# Side-chain replacements in a minibinder against a Campylobacterales GGDEF domain-containing protein

The surface covered by this binder, on a GGDEF domain-containing protein from Campylobacterales, consisted of a helix and its flanking loops. Isoleucine, phenylalanine and leucine side chains formed a hydrophobic strip, bordered by acidic residues and arginines. All structures and outcomes here came from a structural model, so they are plausible predictions that no measurement has checked.

Target sequence: MAGIHFQFEDFKQLLRLNIGIADRLDENRAESFTILYCDLSEVEDEKITRALQKILRTSDTIANHETDYFFVLPYTDKYGADIVKKLFDKFFNKFLNSFLISYPVDGESGDELTEILQTSVKHFCKKDLDYLDLLK

Starting binder sequence: GKEEREEIIRILHGVQDVLIALMFEAAYRMSIASKKGEGGKEEYEEAKAILQALLEALEKAIAAVKELKRMQ

The 72-residue binder met this surface with two helices. Each candidate was made from the best design so far, the incumbent, and compared with it. Replacements were carried forward only when a candidate became the incumbent.

## H13N

Asparagine replaced H13 in binder helix 1, which rested against target R24. The candidate was a poorer predicted binder. N13 still lay against R24, and binder F24 and S34 even gained contacts with target I4 and Q7, so the contacts did not explain the decline.

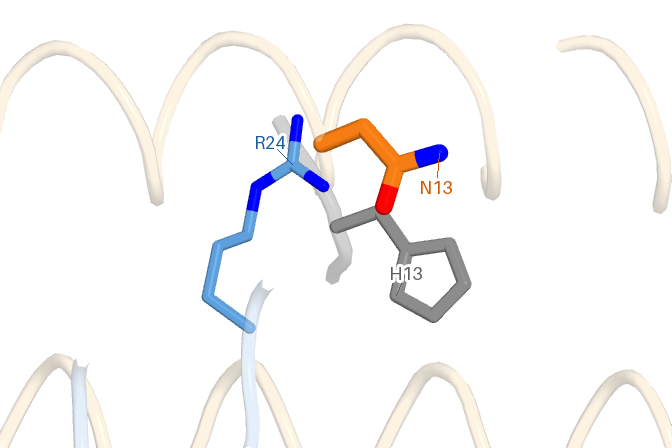
H13N beside target R24, with the old side chain in gray, the new one in orange and the target's residues in blue. These views use one predicted model apiece and draw its polar contacts as dashes; some don't hold up in repeat predictions, and the text doesn't count them.

## E59M

In binder helix 2, E59 formed a salt bridge with target R16 and was changed to methionine. This gave a poorer predicted binder, which could not be placed reliably on the target. Methionine has no charge to pair with arginine, so losing the bridge was the likely cause.

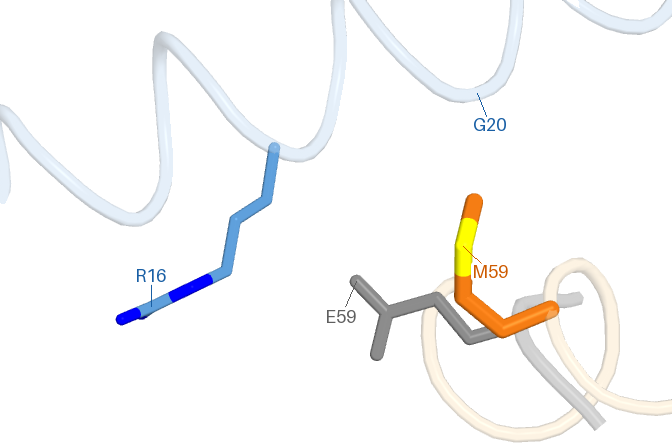
E59M with target R16 and G20.

## S31W

Binder S31, a small helix 1 residue touching target I4, became tryptophan. The result was a much better predicted binder and the new incumbent. W31 spread across target G3, I4 and H5, probably burying loop surface that serine could not reach. Farther away, target D23 gained a contact with binder I62 and a salt bridge with binder K66.

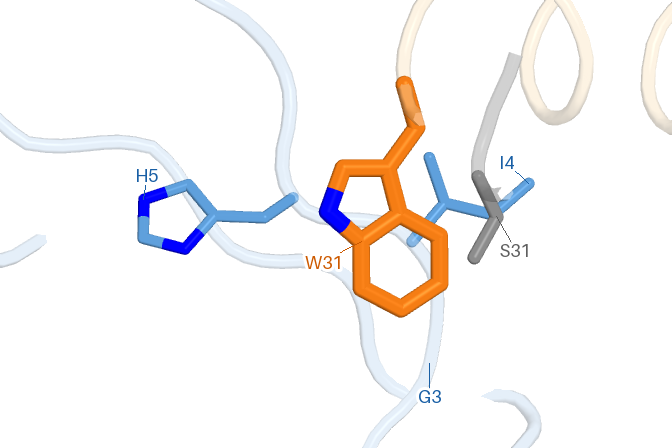
S31W with target G3, I4 and H5.

## M30Y

Tyrosine replaced the neighboring M30, which in the incumbent lay against target D10. This candidate was a far poorer predicted binder. Yet Y30 contacted target F6, Q7 and D10, and hydrogen-bonded to D10 and the Q7 backbone. Those contacts did not account for the loss, though fitting a rigid ring here or stripping water from polar groups may have been costly.

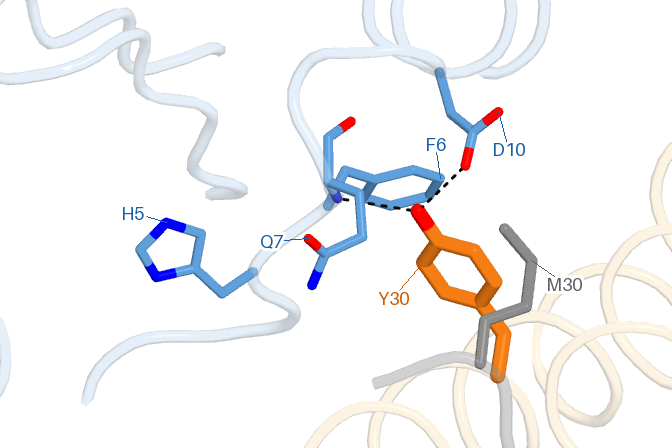
M30Y with target H5, F6, Q7 and D10.

## D17K

This replacement reversed the charge of binder D17, the helix 1 salt-bridge partner of target R24. A much poorer predicted binder resulted, with no dependable bound arrangement. Lysine presumably turned an attraction to the arginine into repulsion.

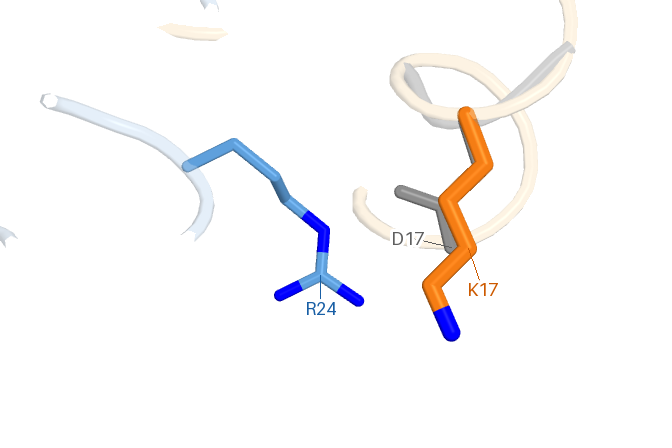
D17K laid onto the incumbent's pose, with target R24.

## F24K + Y28W

In binder helix 1, lysine replaced F24, which sat against target L17 and I21, and tryptophan replaced Y28, which only grazed target I4. The pair made a poorer predicted binder. K24 just brushed I4 and I21, while W28 stayed at the fringe of I4. Lost hydrophobic packing at position 24 was a plausible cause, although neither replacement was tested alone.

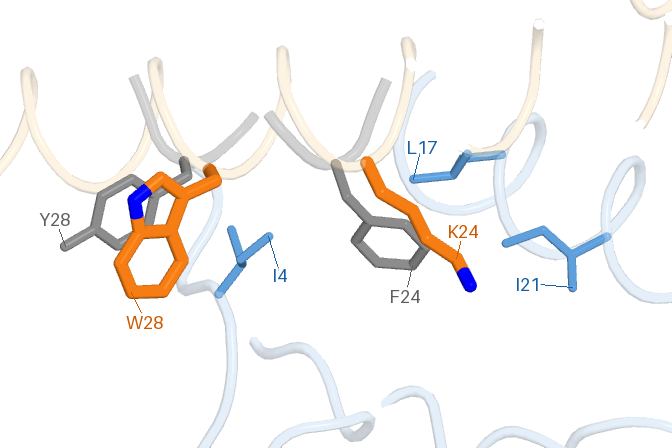
F24K + Y28W with target I4, L17 and I21.

## W31F + Y44K

Binder W31, covering target G3, I4 and H5, became phenylalanine. In helix 2, lysine replaced Y44, which touched target Q7 and hydrogen-bonded to D10. The candidate was a far poorer predicted binder, and its position on the target was uncertain. The smaller ring may have covered the loop less well, but the two effects could not be separated.

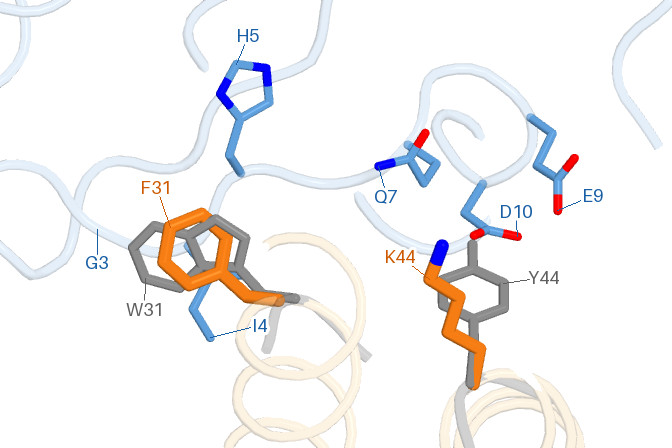
W31F + Y44K laid onto the incumbent's pose, with target G3, I4, H5, Q7, E9 and D10.

## I62S

Serine replaced I62 in binder helix 2, where it had leaned on target G20 and D23. This was a better predicted binder and became the incumbent, carrying S31W with it. S62 hardly reached D23, while binder K66 now nestled against that aspartate. Removing a bulky hydrophobic group may have let the charged pair settle together.

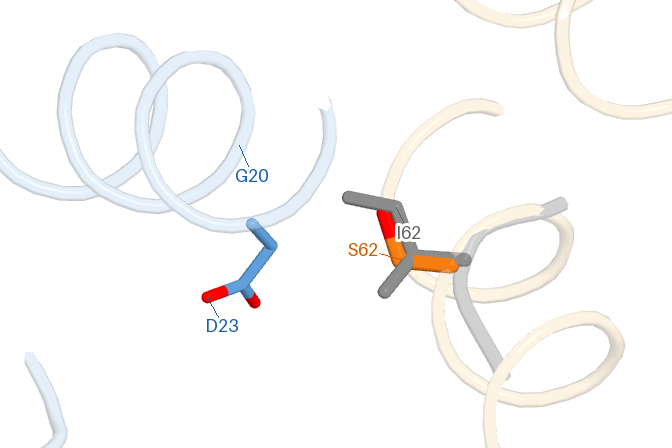
I62S with target G20 and D23.

## D17H + M30L

In binder helix 1, histidine replaced D17, salt-bridged to target R24, and leucine replaced M30, in contact with target D10. Together they produced a much poorer predicted binder. H17 touched and hydrogen-bonded to R24 without a salt bridge, and L30 scarcely met D10. Binder F24 lost target L17, binder K66 stopped resting on target D23, and binder K69 switched its salt bridge from target D26 to E27. Either replacement could have unsettled the interface.

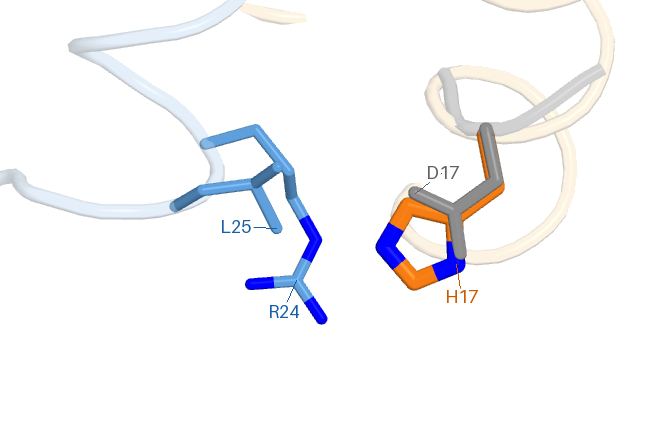
D17H with target R24 and L25.

## F24Q

Binder F24, lying on target L17 and I21, was changed alone to glutamine. The outcome was a poorer predicted binder. Q24 made only glancing contact with target I4 and I21, binder A27 lost I4, and binder K69 again traded target D26 for E27. A polar amide was probably a poor cover for the hydrophobic strip in this incumbent.

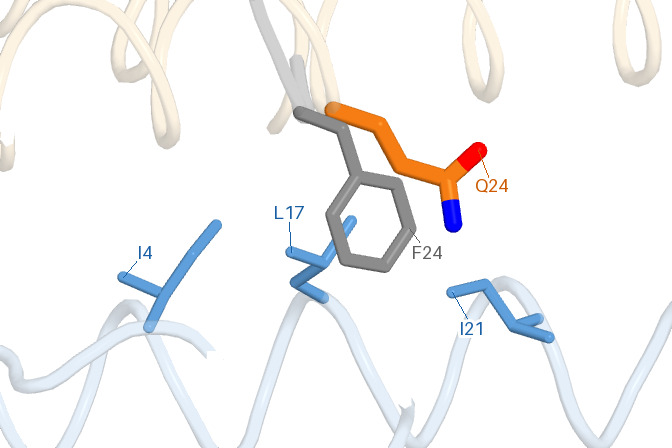
F24Q with target I4, L17 and I21.

## M23A + L51F

Alanine replaced M23 in binder helix 1, which contacted target L17, and phenylalanine replaced L51 in helix 2, which by now only skimmed target F6 and Q13. The candidate was a better predicted binder and took over as incumbent. F51 pressed against F6, Q13 and L17, while A23 had little contact with L17 and binder A27 lost target I4. Alanine may have made room for the ring to fill the hydrophobic center, but the gain could be assigned only to the pair.

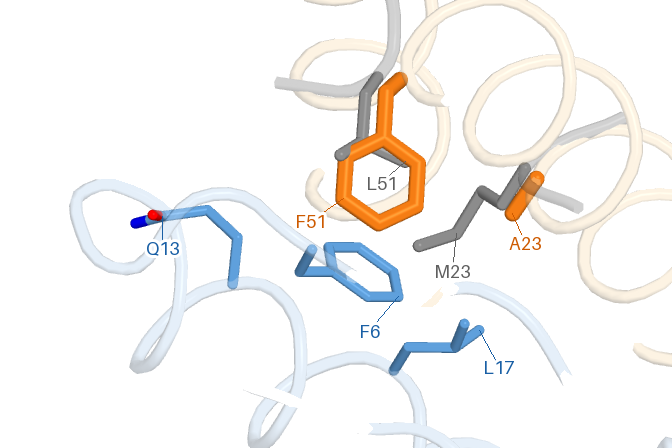
M23A + L51F with target F6, Q13 and L17.

## E56S + S62H

In binder helix 2, E56 became serine and S62 became histidine; they had been in faint contact with target R16 and D23, respectively. Predicted binding was about the same, and the incumbent stayed. S56 hydrogen-bonded to R16 and H62 lay against D23, but binder K66 lost its packing and salt bridge with D23. The gains and losses may have canceled.

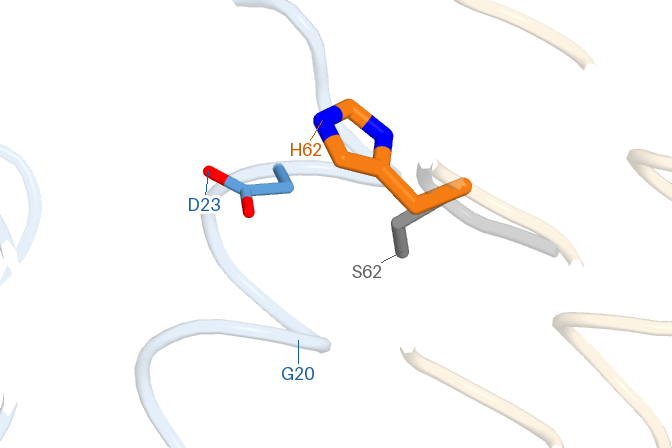
S62H with target G20 and D23.

## H13E

Glutamate replaced binder H13, which rested on target R24 and shared a backbone hydrogen bond with it. The candidate was a comparable predicted binder and was not kept. E13 preserved both interactions but formed no salt bridge, which may be why the added charge brought nothing.

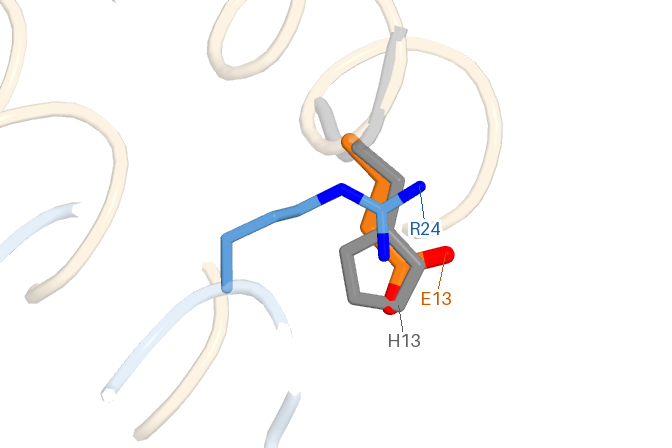
H13E with target R24.

## D17N

Binder D17, still salt-bridged to target R24, became its neutral counterpart, asparagine. This was neither a better nor a poorer predicted binder, so D17 remained. N17 hydrogen-bonded to R24, suggesting that a polar group of aspartate's size and shape could stand in for the charge.

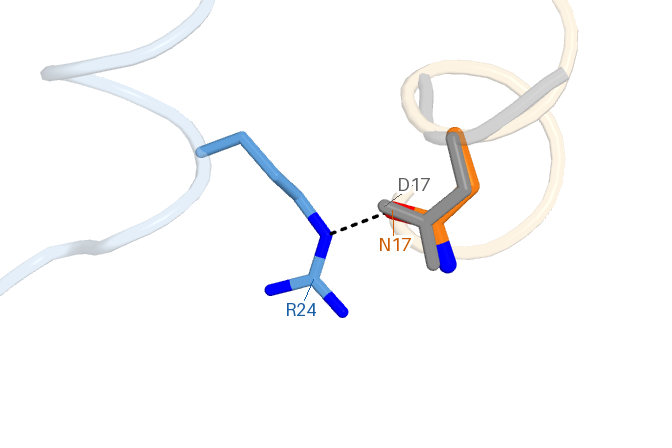
D17N with target R24.

## F24S + Y44K

Serine replaced binder F24, which covered target L17 and I21, and lysine replaced binder Y44, which met target Q7 and hydrogen-bonded to D10. Predicted binding stayed level with the incumbent, which was retained. S24 only brushed target I4 and L17, whereas K44 hydrogen-bonded to Q7 and formed salt bridges with target E9 and D10. These may have offset the lost packing, or binder F51 may have made F24 less important.

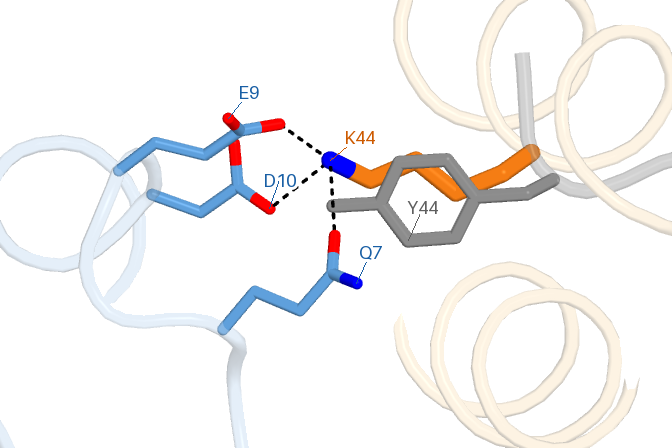
Y44K with target Q7, E9 and D10.

## H13W

Binder H13, with its packing and backbone hydrogen bond to target R24, was enlarged to tryptophan. The result was a similar predicted binder, and histidine stayed. W13 engaged R24 in the same way. A backbone bond can tolerate varied side chains, although that left the earlier decline with asparagine unexplained.

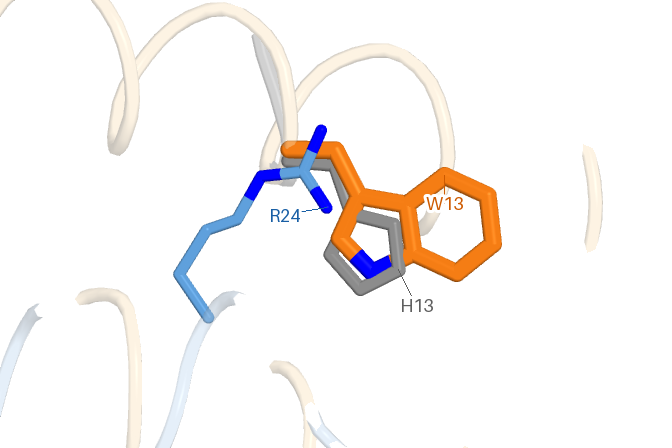
H13W with target R24.

## F24V

Valine took the place of binder F24, which lay over target L17 and I21. Predicted binding was essentially unchanged, and the incumbent held. V24 kept L17 but not I21, and binder H13 lost its backbone hydrogen bond to target R24. A smaller hydrophobic residue apparently sufficed, at least with binder F51 present.

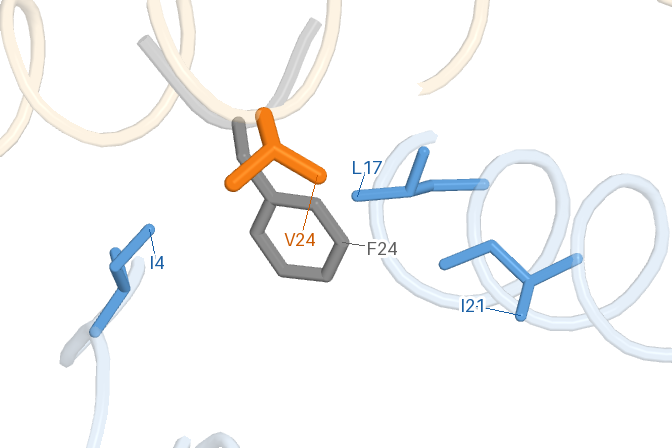
F24V with target I4, L17 and I21.

## Q52T

Q52 in binder helix 2, only marginally touching target Q13 and R16, became threonine. The candidate was about as good a predicted binder as the incumbent and was set aside. T52 had no consistent contact with the target, so the glutamine had probably contributed little.

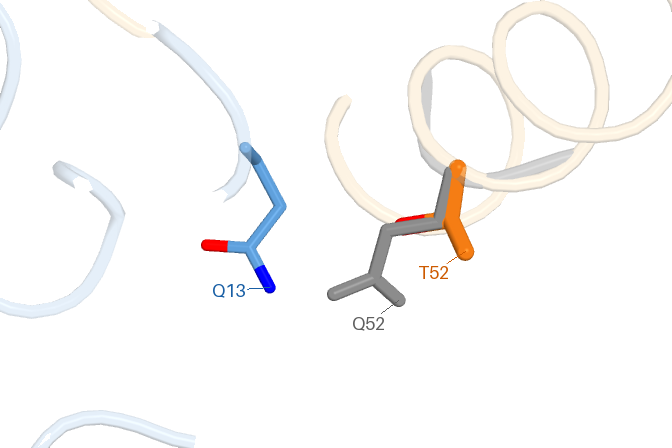
Q52T with target Q13.

## S34R + Q52I

Arginine replaced S34 in binder helix 1, which contacted target Q7, and isoleucine replaced binder Q52, at the edge of target Q13 and R16. This too was an equivalent predicted binder and was not adopted. R34 kept the Q7 contact and added a hydrogen bond, I52 remained peripheral, and binder E45 no longer sat near the like-charged target E9. These exposed polar changes may have been worth little in competition with water.

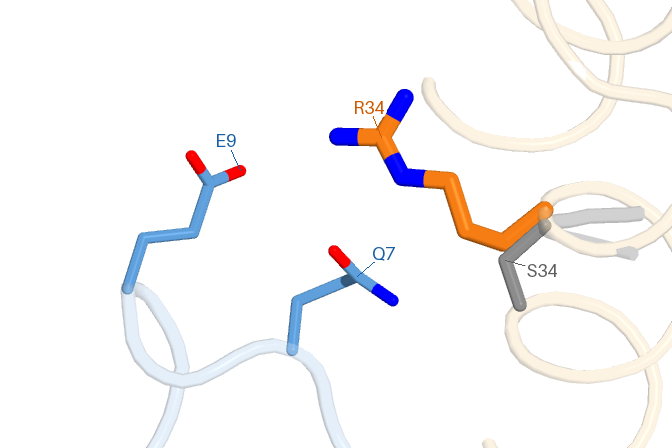
S34R with target Q7 and E9.

## M23A + S31W + L51F + I62S

The best design overall carried these four replacements. It was a far better predicted binder than the start, and its interface was modeled with confidence.

Final binder sequence: GKEEREEIIRILHGVQDVLIALAFEAAYRMWIASKKGEGGKEEYEEAKAIFQALLEALEKASAAVKELKRMQ

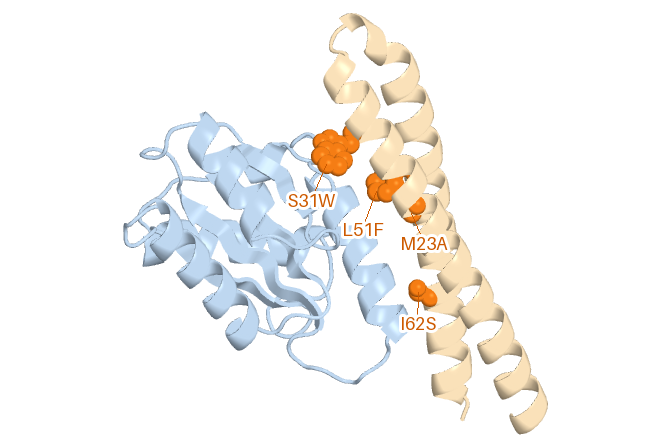
The whole final complex, with the target in pale blue, the binder in pale orange and the side chains of M23A + S31W + L51F + I62S as orange spheres.

The predictions favored broad hydrophobic cover. Tryptophan at binder position 31, over target G3, I4 and H5, gave the largest gain. Phenylalanine at 51, introduced with alanine at 23, covered target F6, Q13 and L17, while binder I20, L55 and L58, never varied, lined the target helix. Position 24 was safest as a hydrophobic residue, since a polar one broke even only alongside binder K44 and F51.

Around that core, the predictions favored partners for the target's charges: aspartate or asparagine at binder position 17 for target R24, and glutamate at 59 for target R16. Binder K48 paired with target E9 and D10, and binder K66 and K69 with target D23 and D26. Beside D23, serine suited binder position 62 better than isoleucine did.

The choices to avoid, on this modeled evidence, were lysine at binder position 17, methionine at 59, asparagine at 13 and tyrosine in place of M30. Extra hydrogen bonds were no guarantee of better predicted binding; the favored designs covered the hydrophobic strip while keeping the surrounding charges partnered.